User: What is the target, and where is its site?

Model: It is a bacterial plasmid stabilization protein, and the site is a mostly helical surface. All structures and binding changes here are computed predictions rather than observations.

User: Here is the target: MNFILSDEARDDLIDIQDYIALDSPRQAERVIDDIFTVFDKLAANPMIGHVREDLTSRPVRFFSVHSYLIIYNATSRPLSIVRILSGYRDIAVLLE

And the starting antibody Fv: VH: QVQLQQSGPELVKPGASVKISCKASGYISKLPEISWVKQRPGEGPEWIGRIIHYFGTTSSTGKFKDKATLTADKSSNTAYIHLSSLTSEDSAVYFCARDNNVIGLYYWGQGTTLTVSS VL: DIQMTQSPASLSASVGEAVTITCRLSENVNNRLAWYQQKQGKSPQLLVYRASNLFEGVPSRFSGSGSGTQFSLKINSLQPEDFGTYYCQHYNRYLYTFGGGTKLEIK

Numbering runs sequentially along each chain. What does the first trial, VH Y106->D, do?

Model: It ranks worse. This CDR-H3 tyrosine has no stable target contact and the variant cannot be placed reliably, so the cause is unclear.

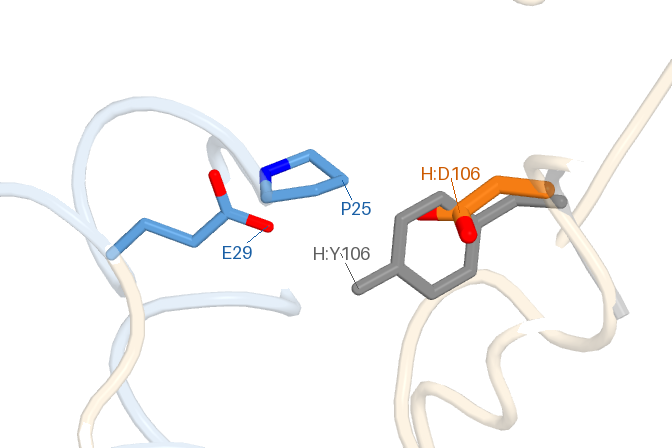
VH Y106->D overlaid on the earlier pose near target P25 and E29, with old side chain gray, new orange and target blue. Each close-up shows one of several predicted models, with close polar atoms joined by dashes; the discussion ignores those that don't recur across predictions.

User: And VH F55->S + VL F55->L?

Model: The pair underperforms in silico, with an uncertain pose. VH F55, in CDR-H2, rests against target L5, R10 and I14, which small, polar serine probably cannot cover. VL F55 has no lasting contact, but may share the blame.

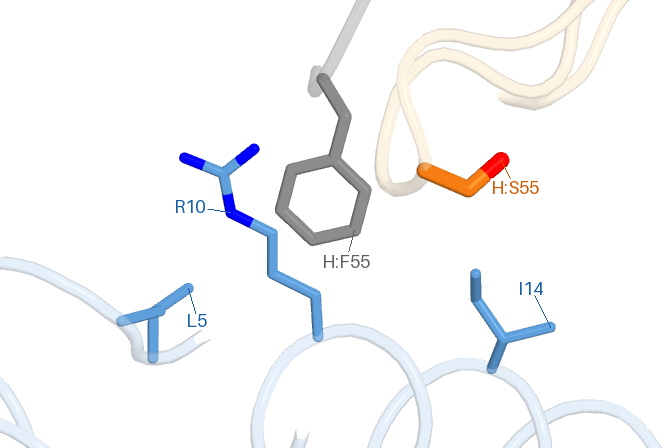
VH F55->S overlaid on the earlier pose, with target L5, R10 and I14.

User: What about VH L31->A?

Model: The predicted effect is negative. This CDR-H1 leucine nestles among target L13, I14 and I32, its backbone hydrogen-bonding to Q17. No reliable pose emerges, but alanine likely leaves that hydrophobic patch underfilled.

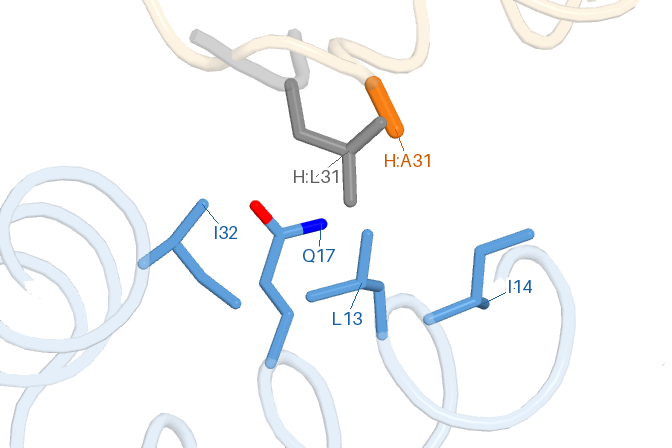
VH L31->A overlaid on the earlier pose, with target L13, I14, Q17 and I32.

User: VH Y27->D + VH R98->K + VL F55->L?

Model: This ranks worse. None of the original residues holds the target consistently and the new pose is uncertain, so contacts offer no explanation.

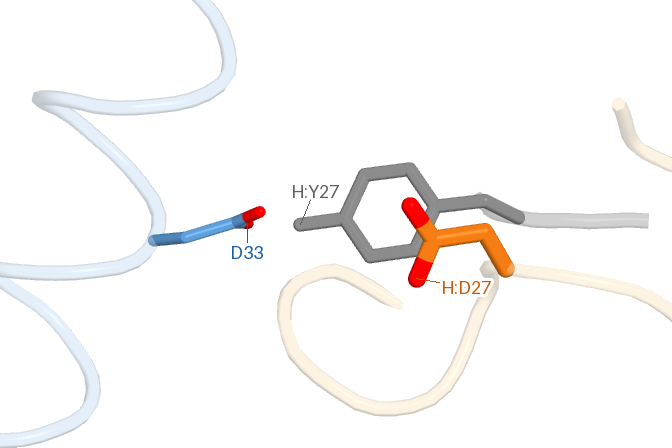
VH Y27->D beside target D33.

User: How does VH S29->N + VH L31->N fare?

Model: It underperforms in silico, without a dependable pose. VH S29 only grazes target E29, so the likelier cost is polar asparagine replacing leucine at the hydrophobic patch.

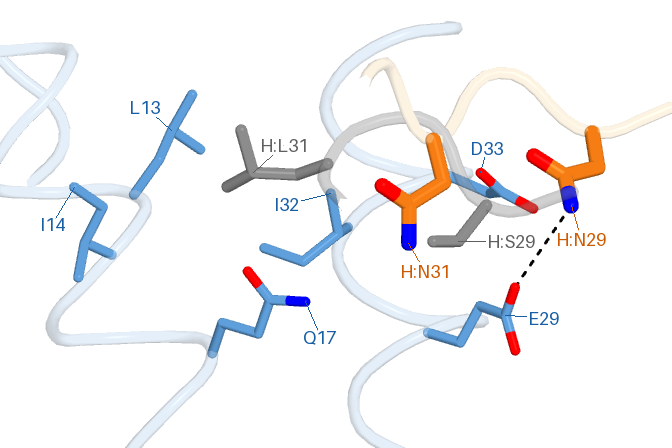
VH S29->N + VH L31->N with target L13, I14, Q17, E29, I32 and D33.

User: VH Y27->G + VH L31->R + VL R50->S?

Model: The predicted effect is negative, and the placement unresolved. Arginine would bring charge into the hydrophobic patch, while VL R50 may give up its contact with target L22. Their effects cannot be separated from the glycine's.

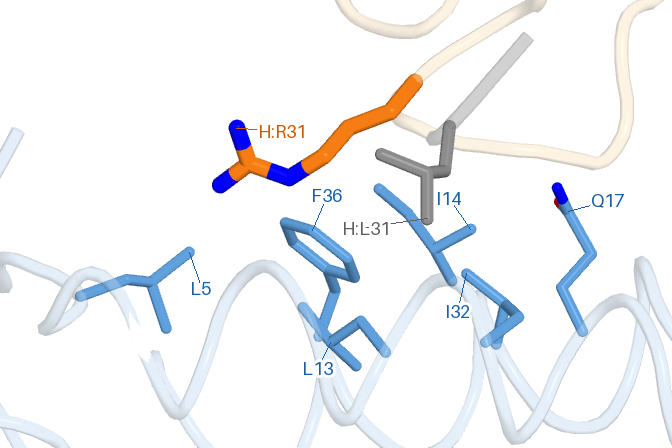
VH L31->R overlaid on the earlier pose, with target L5, L13, I14, Q17, I32 and F36.

User: And VH Y27->Q + VH L31->V?

Model: It ranks worse, with no trustworthy pose. Valine is hydrophobic but shorter than leucine, so reach may matter, though the glutamine could also contribute.

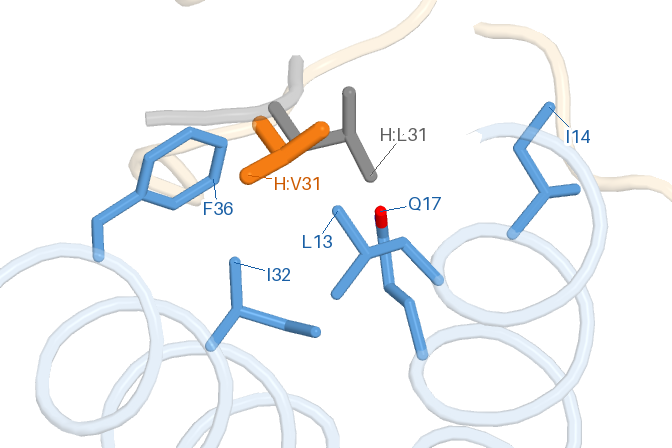
VH L31->V with target L13, I14, Q17, I32 and F36.

User: What does VL Y94->N do?

Model: It outperforms the start in silico and becomes the working design. Neither residue at this CDR-L3 position keeps a target contact, so the benefit may be indirect.

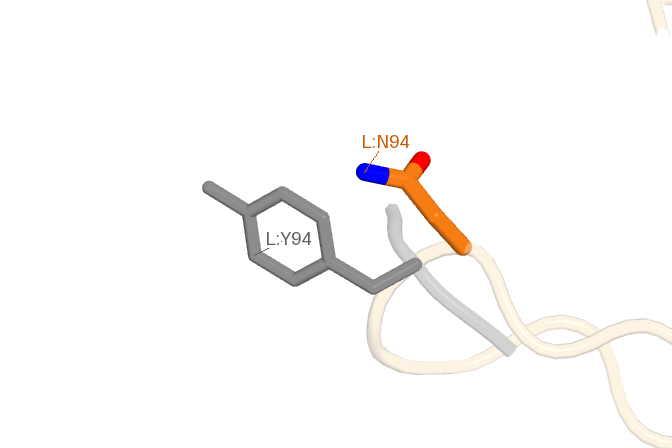
VL Y94->N, with no target residue close enough to draw.

User: VH Y27->L + VH F55->M + VL E56->Q?

Model: It ranks far worse, and its pose is uncertain. In the working design, VH Y27 hydrogen-bonds to target D33, which leucine's side chain cannot do. Methionine removes the ring lying against target L5, R10 and I14, while VL E56 only brushes target S24. Either VH mutation could be costly.

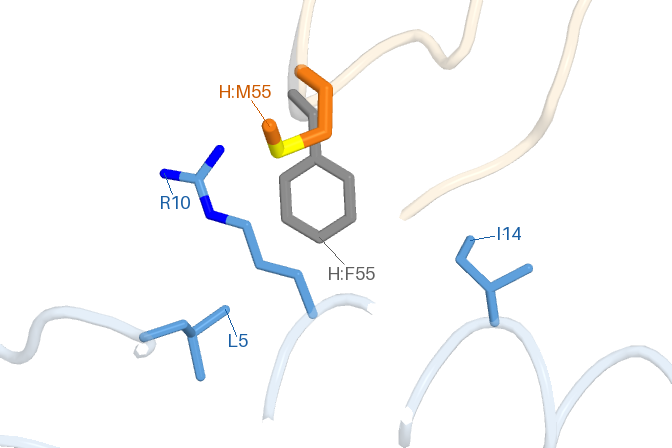
VH F55->M overlaid on the earlier pose, with target L5, R10 and I14.

User: VH F55->E alone?

Model: The predicted effect is strongly negative, with no reliable placement. Although target R10 offers an opposite charge, this spot apparently prefers a broad nonpolar surface.

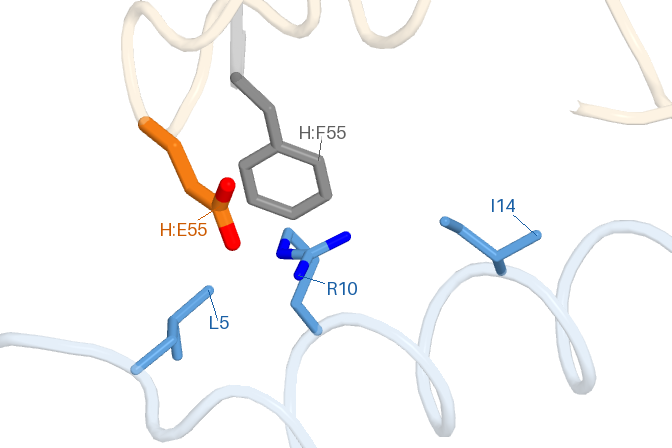
VH F55->E with target L5, R10 and I14.

User: How about VH Y27->F + VH Y106->K?

Model: The pair underperforms badly in silico. Phenylalanine lacks the hydroxyl for bonding to target D33, and VH Y106 now touches target P25 and hydrogen-bonds to E29. Either loss might matter, but the variant's pose is unresolved.

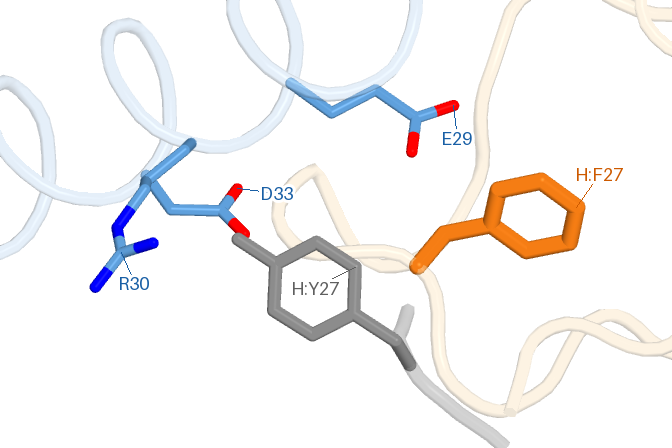
VH Y27->F overlaid on the earlier pose, with target E29, R30 and D33.

User: VH S29->P?

Model: It ranks better and is carried forward. Proline sits against target E29 as serine does, and may stiffen CDR-H1. VH L31 gains target F36, and VH V102 takes over target A21 from VH I103.

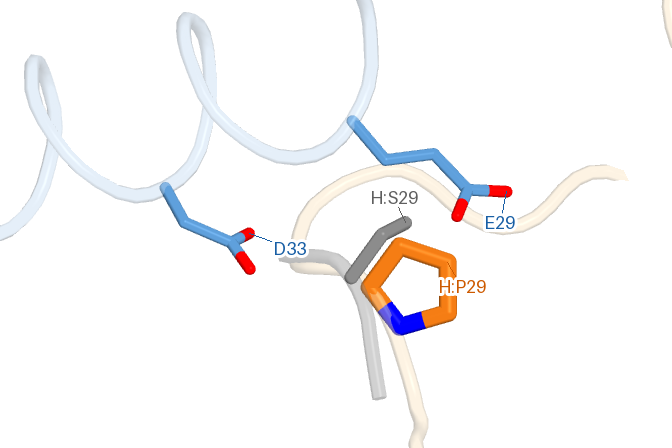
VH S29->P with target E29 and D33.

User: VH E33->V + VH N100->S + VL R32->N?

Model: The predicted effect is positive, and all three join the working design. VH E33 hydrogen-bonds to target Q17 but sits near the like-charged D18; valine plausibly relieves that repulsion, just skimming I14 and Q17. VH N100 only grazes target A21, whereas serine hydrogen-bonds to D18. The VL position stays out of steady contact.

Meanwhile, VH L31 trades target F36 for I14 and a backbone bond to Q17, and VL R93 loses a salt bridge to target D18. No mutation can be credited alone.

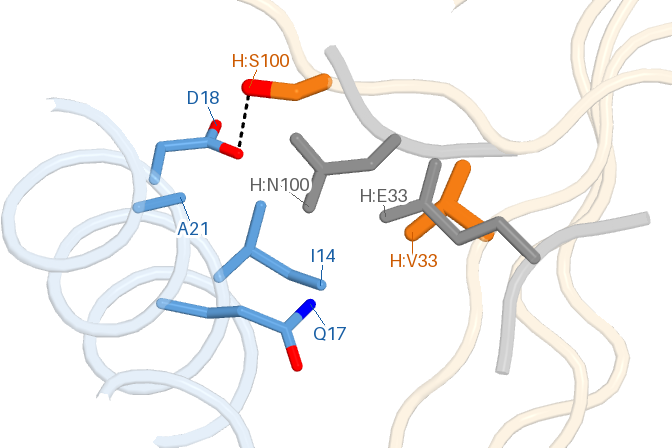
VH E33->V + VH N100->S with target I14, Q17, D18 and A21.

User: And VH K30->P + VH Y106->G?

Model: This outperforms the working design in silico and replaces it. The pose shifts: lysine lies against target D33 and F36, with a backbone bond to D33, whereas proline meets Q17, E29 and I32. Glycine drops a faint contact with target P25.

VH Y27 moves from target D33 to P25 and E29, and VH V33 settles against target I14. VH P29 leaves target E29, and VH F55 leaves L5. The gain may come from this reseating, which either mutation could drive.

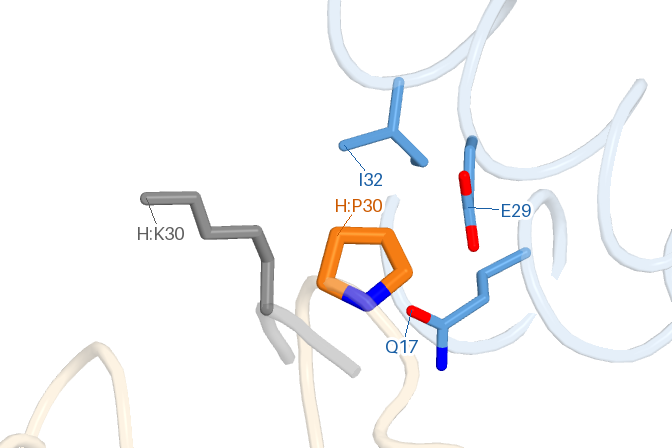
VH K30->P with target Q17, E29 and I32, the old binder overlaid on the new pose.

User: VH Y54->F?

Model: It ranks about the same and is not kept. Either ring contacts target F36, suggesting the hydroxyl is dispensable. VH F55 regains target L5 without evident benefit.

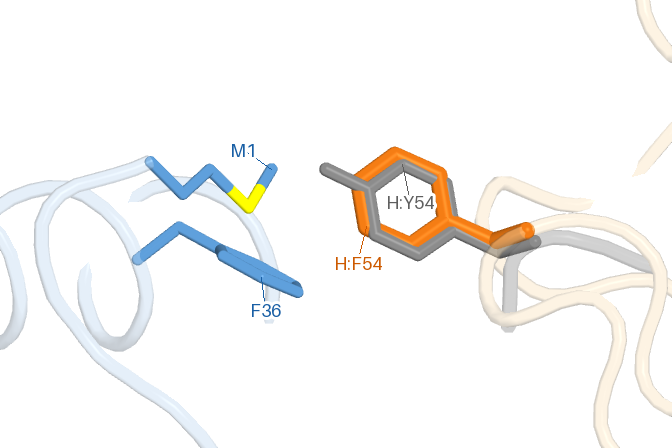
VH Y54->F with target M1 and F36.

User: VH F55->I + VH T57->V + VL R93->S?

Model: The predicted effect is strongly negative. At VH 55, isoleucine keeps target R10 but exchanges L13 for L5, and at VH 57, valine loosens contact with R10. VL R93 lies against target D11 and forms salt bridges with D12 and D15, though near the like-charged R83. Serine loses all of this, a plausible but unisolated cost.

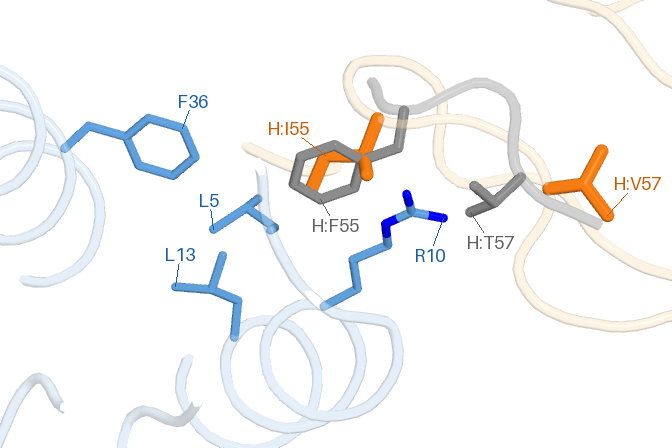
VH F55->I + VH T57->V with target L5, R10, L13 and F36.

User: What happens with VH V33->Y?

Model: It ranks far worse. Valine fits against target I14, while tyrosine only skims I14 and Q17 in a shifted pose, suggesting it is too bulky. VH Y27 loses target P25 and E29, and VH P30 swaps Q17 for F36. New VH F55 contacts with target L5 and I14 do not compensate.

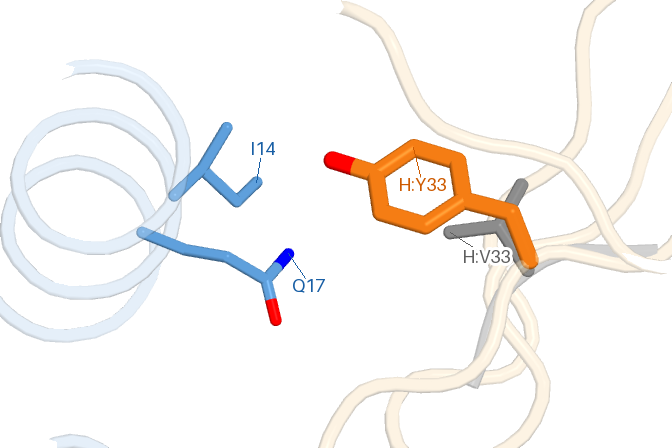
VH V33->Y with target I14 and Q17, the old binder overlaid on the new pose.

User: VH V102->H?

Model: It underperforms in silico. Histidine keeps target D18 and Y19 and hydrogen-bonds to the D15 backbone, but loses L22. That nonpolar contact seems worth more than the new bond, even with VH F55 regaining target L5.

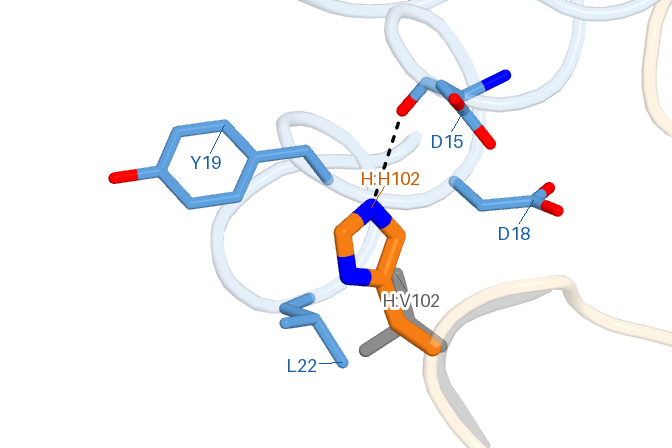
VH V102->H with target D15, D18, Y19 and L22.

User: Which design is best overall?

Model: The one carrying VH S29->P + VH K30->P + VH E33->V + VH N100->S + VH Y106->G + VL R32->N + VL Y94->N. It ranks far better than the start, with a confidently predicted interface.

Its sequence: VH: QVQLQQSGPELVKPGASVKISCKASGYIPPLPVISWVKQRPGEGPEWIGRIIHYFGTTSSTGKFKDKATLTADKSSNTAYIHLSSLTSEDSAVYFCARDSNVIGLGYWGQGTTLTVSS VL: DIQMTQSPASLSASVGEAVTITCRLSENVNNNLAWYQQKQGKSPQLLVYRASNLFEGVPSRFSGSGSGTQFSLKINSLQPEDFGTYYCQHYNRNLYTFGGGTKLEIK

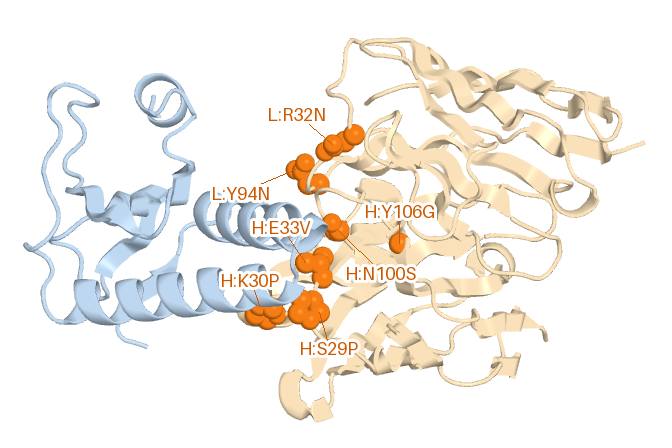
The final complex, target pale blue and binder pale orange, with side chains that differ from the start as orange spheres.

User: So what does this target want from a binder?

Model: The predictions favor nonpolar coverage of its hydrophobic surface: leucine at VH 31 against target L13, I14, I32 and F36, phenylalanine at VH 55 against R10 and L13, and either tested aromatic at VH 54 against F36. Compact valines suit VH 33, by target I14, and VH 102, by Y19 and L22. Prolines at VH 29 and 30 feature in the best CDR-H1.

In the model, the target's acidic residues take positive or hydrogen-bonding partners: VL R93 for D12 and D15, VH R50 for D11, VH N101 for D15 and D18, and VH Y27 for E29. None of these is tested in isolation.

The predictions disfavor shrinking VH L31, putting polar or charged residues at VH 31 or 55, and enlarging VH V33 or V102. An acid beside target D18 is probably also best avoided.